How does a small helical binder hold a surface that is part grease and part charge? The target, a bacterial transcriptional activator domain-containing protein from a Xanthomonadales bacterium, sets methionines, leucines and aromatic rings beside acids and arginines. A binder must cover the oily parts without stranding polar groups away from water. Every structure and outcome here is a computer model's prediction, with no laboratory measurement behind it.

Target: MSKSPQSRKIWKKIDKLEFQIEERFSDSPGEGFIANMYGDFDRADLTEKLFALYDEMLELEPEDFYIVYRHAGSLMRACRFDDARAQYLRCAPGDRAAELMLAMLEVNFGSESEAERWIASYNDRCEREGMELMKSNLEKLKISSGRG

Starting binder: MKLFKKMLKILRKVERFAFVKGIPDSNLLDQMAVLFYKLFFRAAGARRSGTRRANAPFDPEELAEAREVFGEADKEVEKAEKEDEE

Here is the predicted structure of the unmutated complex.
Amino acid sequence: MSKSPQSRKIWKKIDKLEFQIEERFSDSPGEGFIANMYGDFDRADLTEKLFALYDEMLELEPEDFYIVYRHAGSLMRACRFDDARAQYLRCAPGDRAAELMLAMLEVNFGSESEAERWIASYNDRCEREGMELMKSNLEKLKISSGRG
Amino acid sequence: MKLFKKMLKILRKVERFAFVKGIPDSNLLDQMAVLFYKLFFRAAGARRSGTRRANAPFDPEELAEAREVFGEADKEVEKAEKEDEE
């Protein structure tokens, strides 16, 4: 199904805005990369604008799970974990990648018991698809602590 | 060079193929997403601590794996994009 001209126009705005936000990413944790994570004033304004564009896109195409998944990723990078969880939940029933992102989100920023449920669901799907080597666990998904 | 910008660009291409056009390999998306966020949030965590770790934030094995996986995915996506154009 082809996207509408209006939808394509909004996608261009989203891509341009994400590019602007990401120009400040750094190869080092001590640079502007962290500013987006801590809601730097300029980046917070751009991030709110970006989320409004995703909301507008979802009003136009409310069942396009690619939009949902992209929005969830943007929310995740902005540390909007409750909002990211909600978007990943919308696309998870049909999407192994969304289940894995939910597991990762939960093990690091949420509930370990919920992470185990998503890992089990993801691993079951991997088994059904013949992808035993892709199975995951809590340790694979945990962000390495800088305190080690 | 801007590691996270490059990684995110490649990740988005793979995401698009996974959701819209069929996958070069669905294993790539799963692996890439996990590797990206492990590095991304480790960098964020190191910065928040305000300690010596802000200067040495990445697990070298994770970084090496990410470079390999994203490099291979970039090649596969470019190949898939060319085939899709034909």

Edits always refer to the binder, and their contacts lie on the target.

## Round 1: Around position 40

Binder K5 pairs with target E23, D30 with R96 and Y122, K38 lies against M104, and F40 against F25 and R77. Do K5R, D30E, K38Y and F40I reduce predicted binding?

Result: Yes, greatly. The binder shifts, R5 loses the salt bridge, and E30 loses the hydrogen bond to target Y122. Y38 and I40 find other partners. Losing polar anchors probably contributes, though no edit is isolated.

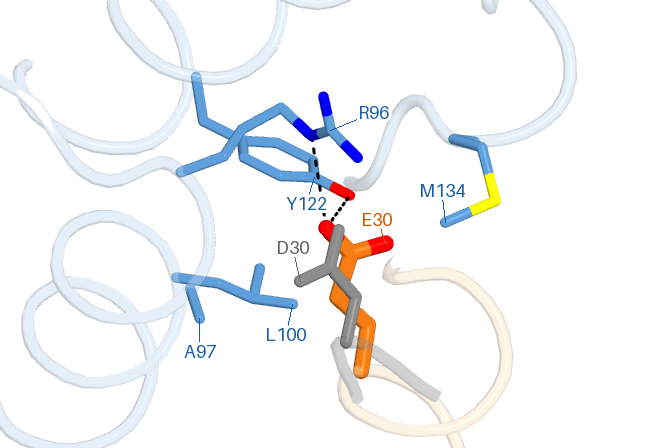
D30E beside target R96 and Y122, with the old side chain gray, the new one orange and target residues blue. These views use one predicted model apiece and draw its polar contacts as dashes; only those that persist from model to model count as bonds in the text.

## Round 2: Shorter polar side chains

Binder E15 rests on target Y69 and R16 on Y66, while R47 has no lasting partner. Do E15D, R16Q and R47Y improve modelled binding?

Result: No, they worsen it. D15 turns to target Y66, Q16 bonds to target D15, and Y47 stays unengaged. Binder F19 also leaves target Y69, so the new bonds may not repay the lost packing.

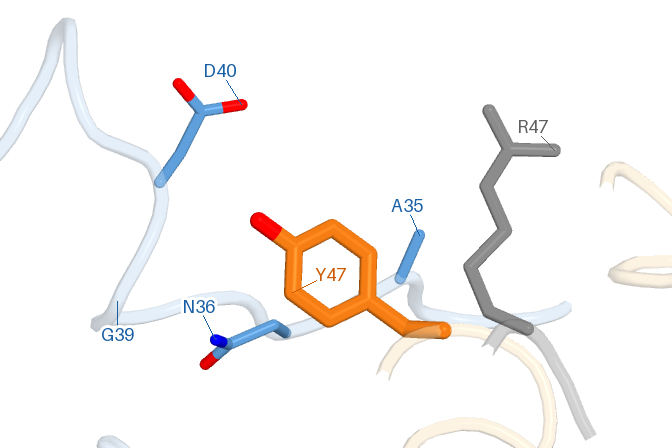
R47Y near target A35, N36 and D40, with the old binder laid onto the new pose.

## Round 3: The rings

Binder F19 lies among target F65, Y66 and Y69, and N27 on M131 and M134. Y37 hydrogen-bonds to target G73 and R77, and F41 nestles against M76, F81 and F109. Would adopting F19H, N27E, Y37F and F41G improve our predicted hit?

Result: No, it is a major setback. H19 keeps only target Y66, and E27 only M131. F37 has no hydroxyl for bonding, and G41 scarcely reaches the target. Emptying that hydrophobic patch is a likely cost.

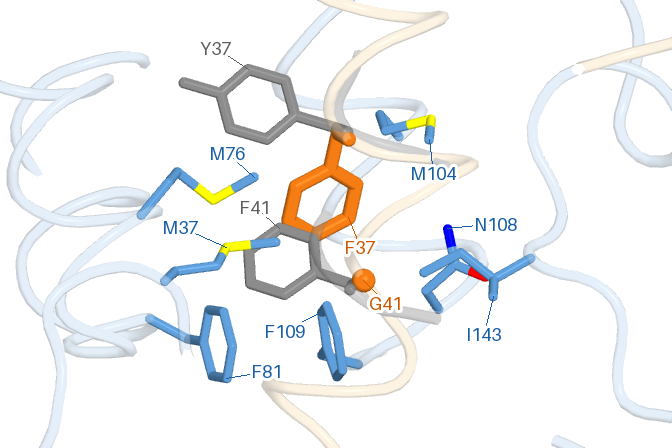
Y37F and F41G among target M76, F81, M104 and F109.

## Round 4: The middle of helix 2

Binder K5 still pairs with target E23, Y37 bonds to R77, K38 to the K140 backbone, and F41 lies against F81 and F109. Is the K5A, Y37I, K38F, F41Y variant predicted to bind worse than the best design so far?

Result: Yes, much worse. Those polar links vanish, and Y41 reaches only target M104 as the binder moves. Its added hydroxyl may suit the oily patch poorly.

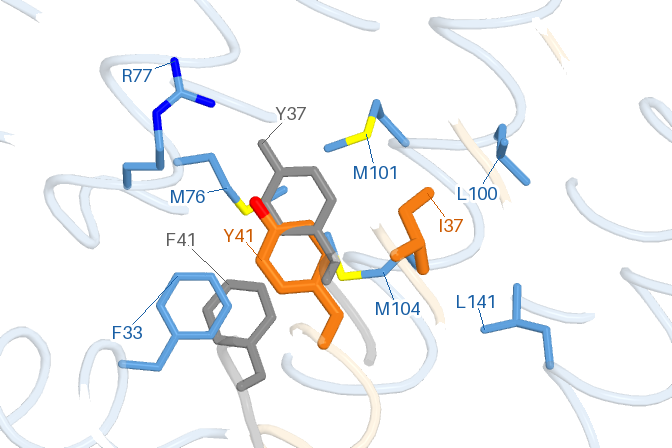
F41Y and Y37I near target M76, R77 and M104.

## Round 5: Neighbours of an arginine

Binder Q31 touches target M134, F36 and F40 lean on R77, and F58 grazes D27. Are Q31K, F36V, F40Y and F58Y bad news for predicted binding?

Result: Yes, it suffers. Y40 gains a bond to the target R77 backbone and Y58 meets F33, but K31 and V36 disengage. Valine is probably too short to cover the arginine as a ring does.

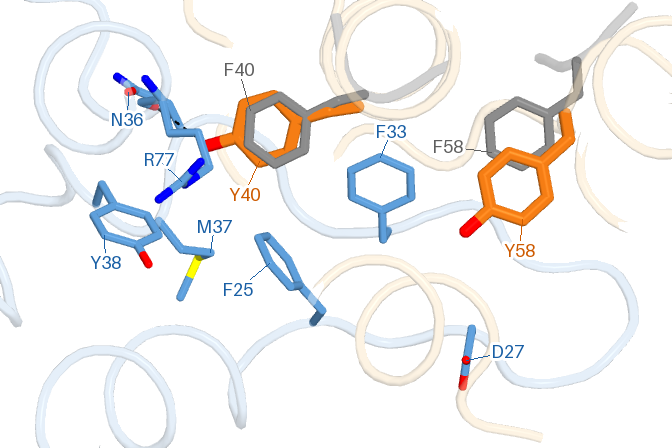
F40Y and F58Y near target F25, F33 and R77.

## Round 6: Moving arginines

Binder R12 pairs with target E18 and E22 but sits close to positive R70 and R77. R16 and F19 touch target Y66, while G45 touches nothing steadily. With R12I, R16N, F19H and G45R, is the binder expected to become less sticky?

Result: No, stickier, and this becomes the best design so far. I12 packs on target F19, N16 hydrogen-bonds to D15, Y66 and R70, H19 bonds to D64, and R45 reaches N108 and F109. Relieving repulsion and adding hydrogen bonds plausibly outweigh the lost salt bridges, but the edits share the credit.

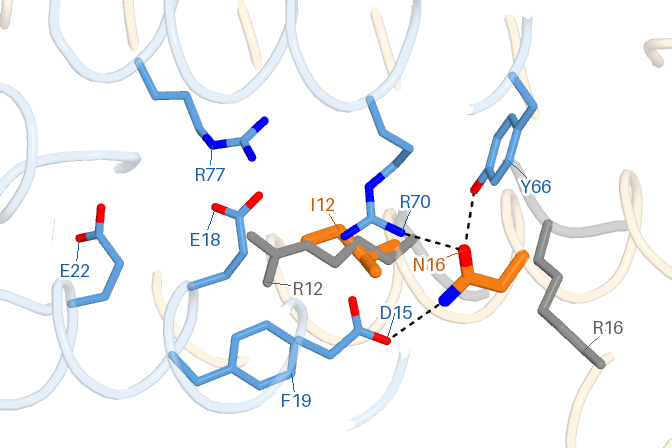
R12I and R16N among target D15, F19, Y66 and R70.

## Round 7: Along helix 2 and beyond

Binder Y37 bonds to target R77, R42 touches I143, R45 holds N108 and F109, and E62 brushes S144. Do Y37V, R42E, R45L and E62I reduce computed binding?

Result: Yes. V37 keeps only target M76 and M104, and the other new side chains make little or no contact. Withdrawing from target R77 and F109 together may be the cost.

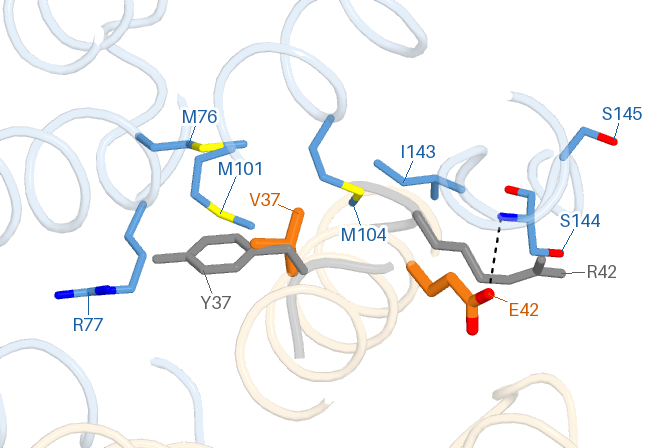
Y37V and R42E near target M76, M104 and I143.

## Round 8: The histidine and two others

Binder F4 has no steady partner, H19 touches target M1 and Y66 and bonds to D64, and R47 lies on Y38. Do F4M, H19L and R47E improve predicted binding?

Result: No, it declines. M4 finds target F33 and E47 adds I34, but L19 cannot make the D64 bond. Binder I12 and N16 also lose contacts, suggesting a loosened first helix.

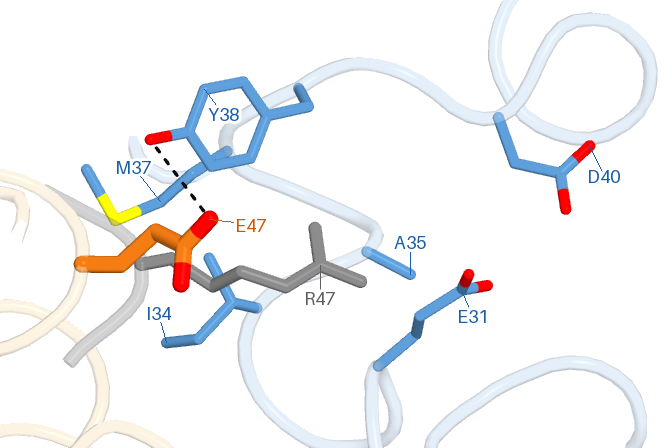
R47E near target E31, I34 and Y38.

## Round 9: Positions 16, 39 and 45

Binder N16 bonds to target D15, Y66 and R70, L39 is unengaged, and R45 holds N108 and F109. Would switching to N16R, L39I and R45P improve our modelled hit?

Result: No, it is a severe setback. R16 pairs with target D15 but approaches positive R70, I39 stays unengaged, and P45 moves to C79. Proline lacks the backbone NH a helix needs, so distortion may compound the repulsion.

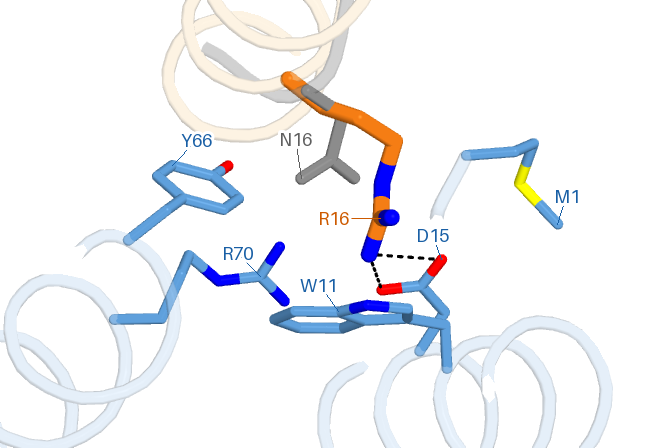
N16R near target D15, Y66 and R70.

## Round 10: Three separate helices

Binder L8 rests on target E22 and R77, R47 on Y38, and E62 grazes S144. Is the L8M, R47N, E62R variant computed to bind worse than the best design so far?

Result: Yes, worse. M8 and N47 keep the same partners, and R62 has none. Binder I12, N16 and H19 lose contacts, for reasons the edited sites do not reveal.

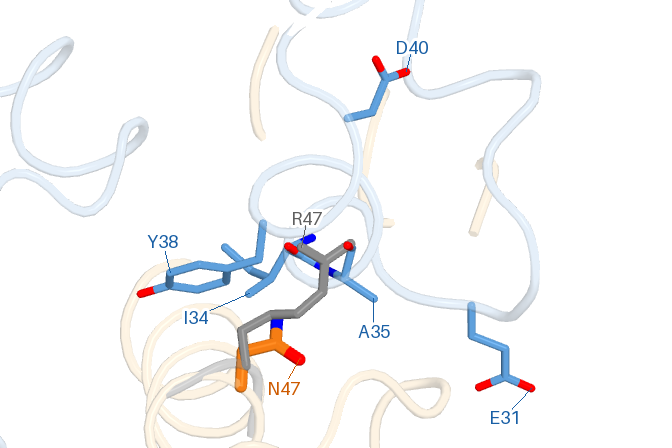
R47N near target I34, A35 and Y38.

## Round 11: Charges and a glycine

Binder I12 lies on target F19, N27 on M131 and M134, and R47 on Y38, while D30 bonds to R96 and Y122. Are I12R, N27G, D30E and R47K bad news for modelled binding?

Result: Yes, it weakens. E30 keeps both bonds, G27 largely lets go, and K47 moves to target A35. R12 regains its salt bridges along with its closeness to target R70 and R77, again suggesting an awkward place for positive charge.

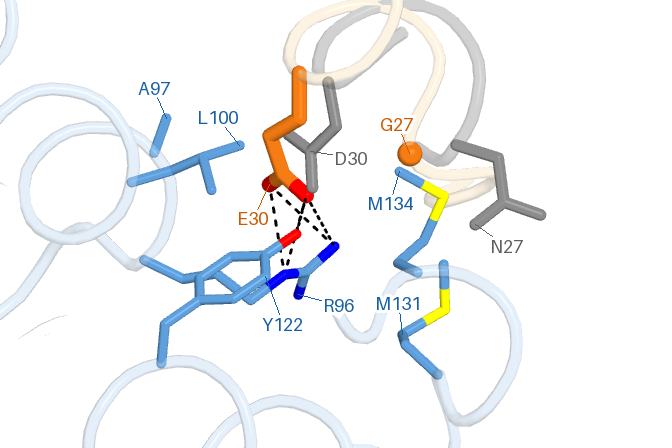
D30E and N27G near target R96, Y122 and M134.

## Round 12: Tyrosines at 36 and 52

Binder F36 leans on target R77 and R48 on F109, while F4 and R52 lack steady partners. With F4L, F36Y, R48K and R52Y, is the binder predicted to be less sticky?

Result: No, about equally sticky. Y36 bonds to target E22, L4 meets F25, K48 moves to Y38 and Y52 meets G30. Binder F40 and F41 lose some packing, perhaps cancelling the gains.

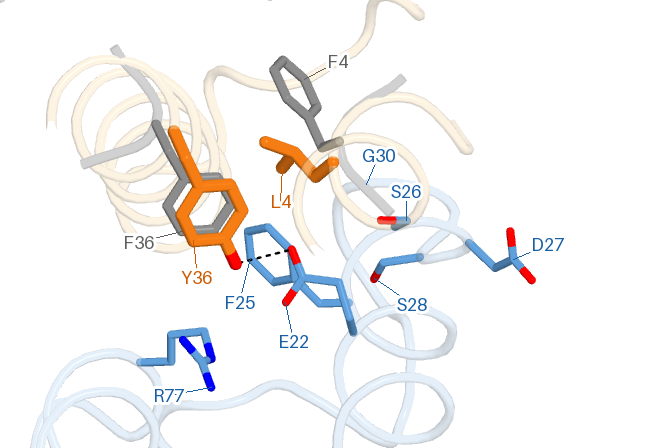
F4L and F36Y near target E22, F25 and R77.

## Round 13: Exchanging acids

Binder K9 touches target F19, F36 touches R77, and D59 pairs with R147. Do K9E, F36Y and D59S reduce expected binding?

Result: No, it holds. E9 stays on target F19, S59 gives up the salt bridge, and Y36 again bonds to E22 while covering R77. Either ring seems acceptable here, and we keep the best design so far.

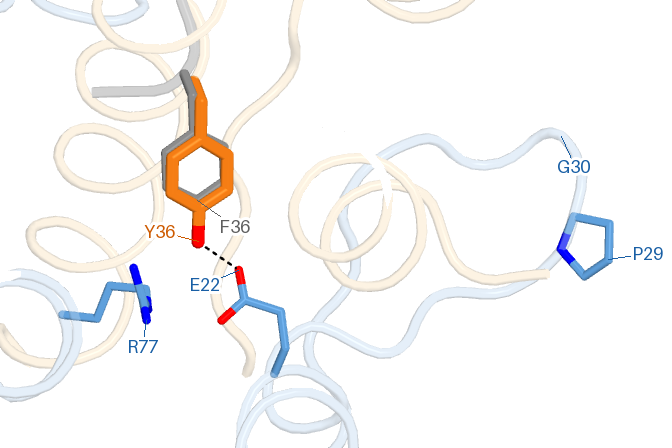
F36Y near target E22 and R77.

## Round 14: The loop and helix 2

Binder S26 grazes target R96, N27 touches M131 and M134, F40 lies against M76, R77 and F81, and A44 against F109. Do S26N, N27G, F40Y and A44R improve predicted binding?

Result: No, the change is roughly neutral. N26 and G27 make only glancing contact. Y40 and R44 bond to the target R77 backbone but leave F81 and F109, apparently an even trade of packing for hydrogen bonds.

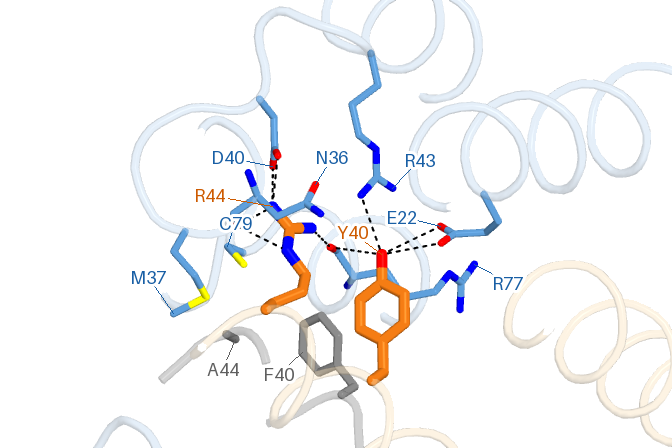
F40Y and A44R near target E22, R77 and C79.

## Round 15: Positions 2, 4 and 33

Binder K2 touches target D27, F4 is unengaged, and A33 only brushes L100, M101 and M104. Would adopting K2Q, F4L and A33L improve our computed hit?

Result: Yes, and it becomes the best design so far. Q2 and L4 make no lasting contact, while L33 settles against target A97, L100 and M101. Filling that oily gap is the likeliest explanation, though the edit is not isolated, and the backbone of binder residues 7 to 9 also gains bonds to target E22.

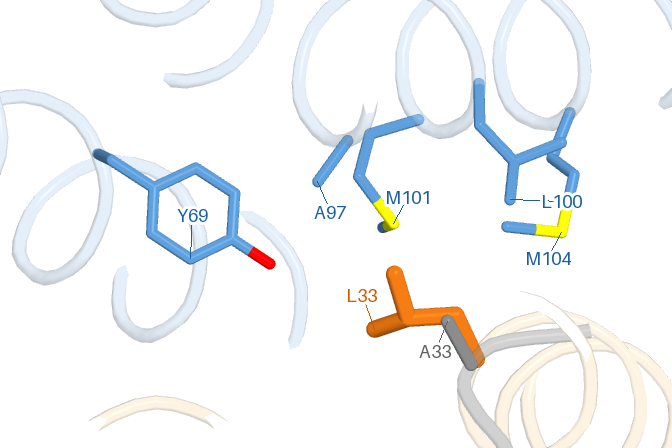
A33L among target A97, L100 and M101.

## Round 16: Changing sizes

Binder L8 lies on target E22, Y38 and R77, N16 bonds to D15, Y66 and R70, and Y37 spans M76, R77, M101 and M104. Is the L8V, N16F, Y37S variant predicted to bind worse than the best design so far?

Result: No, it is about equivalent. In a shifted pose, V8 touches target M37 and R77, F16 lies on M1 and Y66, and S37 keeps only M104. A new salt bridge from binder K9 to target E23 may compensate, but the contacts do not fully explain this tolerance. Neither N16 nor Y37 appears indispensable.

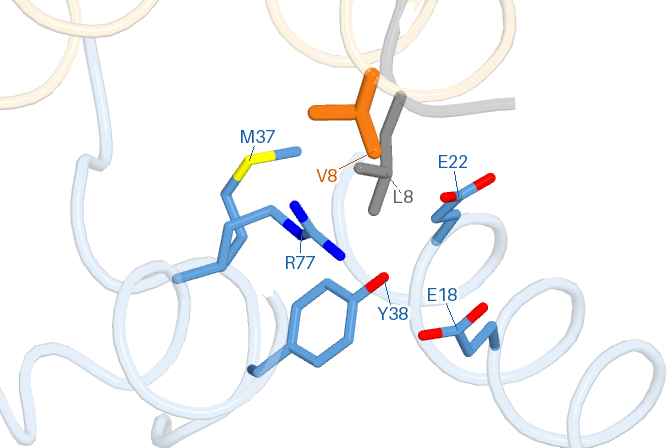
L8V near target E22, M37 and R77.

## Round 17: Hydroxyl groups

Binder I12 rests on target E18 and F19, H19 on Y66, and R45 on F109. Are I12Y, H19T and R45S bad news for expected binding?

Result: Yes, it falls. Y12 bonds to target E18 and R77 but leaves F19. T19 and S45 are probably too short to cover their aromatic partners.

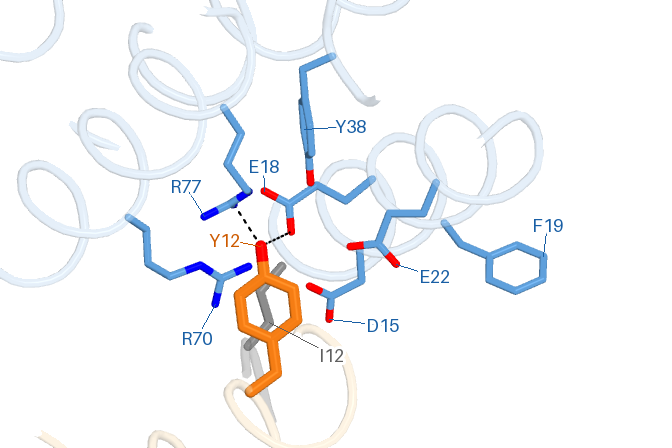
I12Y near target E18, F19 and R77.

## Round 18: Histidines at 12 and 37

Binder K5 bonds to the target S26 backbone, I12 touches E18 and F19, Y37 spans M76 to M104, and L63 grazes E31. With K5E, I12H, Y37H and L63F, is the binder modelled as less sticky?

Result: Yes, less sticky. H12 moves to target R70, H37 keeps its R77 bond but leaves M76, and F63 is unengaged. E5 sits beside negative target E22, and repulsion may explain why nearby backbone bonds to that acid disappear.

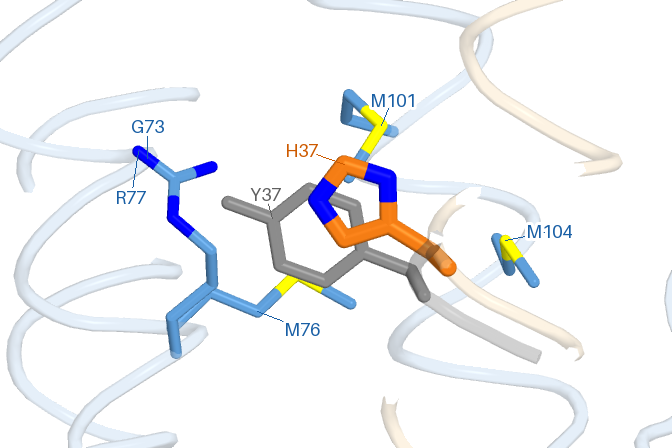
Y37H near target M76, R77 and M101.

## What this target wants

The best design overall comes from round 15, carrying K2Q, F4L, R12I, R16N, F19H, A33L and G45R. Its interface is confidently modelled, and it is predicted to bind better than the start.

Final binder: MQLLKKMLKILIKVENFAHVKGIPDSNLLDQMLVLFYKLFFRAARARRSGTRRANAPFDPEELAEAREVFGEADKEVEKAEKEDEE

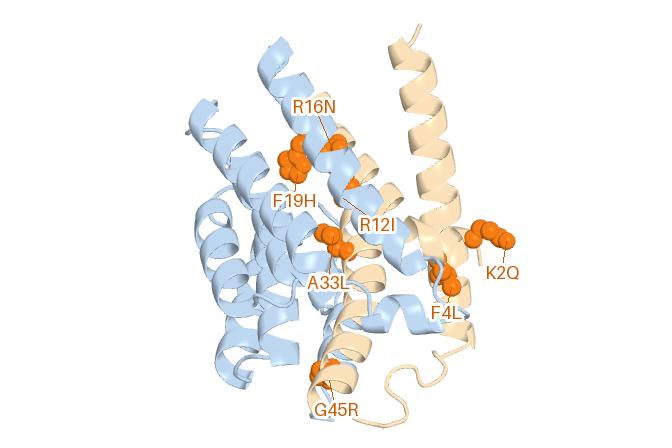
The whole final complex, target pale blue and binder pale orange, with side chains that differ from the start as orange spheres.

The predictions favor a hydrophobic face on binder helix 2: L33 and V34 against target L100, rings at 36 and 40 over R77, and F41 against M76, M104 and F109. At its ends, they favor binder D30 bonding to target R96 and Y122, and a long R45 reaching F109. Binder Y37 suits the border between target methionines and R77, although one combination tolerates serine.

On helix 1, they favor nonpolar I12 against target F19, H19 against Y66, and an uncharged residue at 16, where asparagine bonds to target D15, Y66 and R70.

Since edits always come in groups, the warnings are inferences. The predictions disfavor binder arginine at 12 or 16 near target R70, an acid at 5 near target E22, aromatic rings at 38, glycine or tyrosine at 41, and short side chains or proline at 45.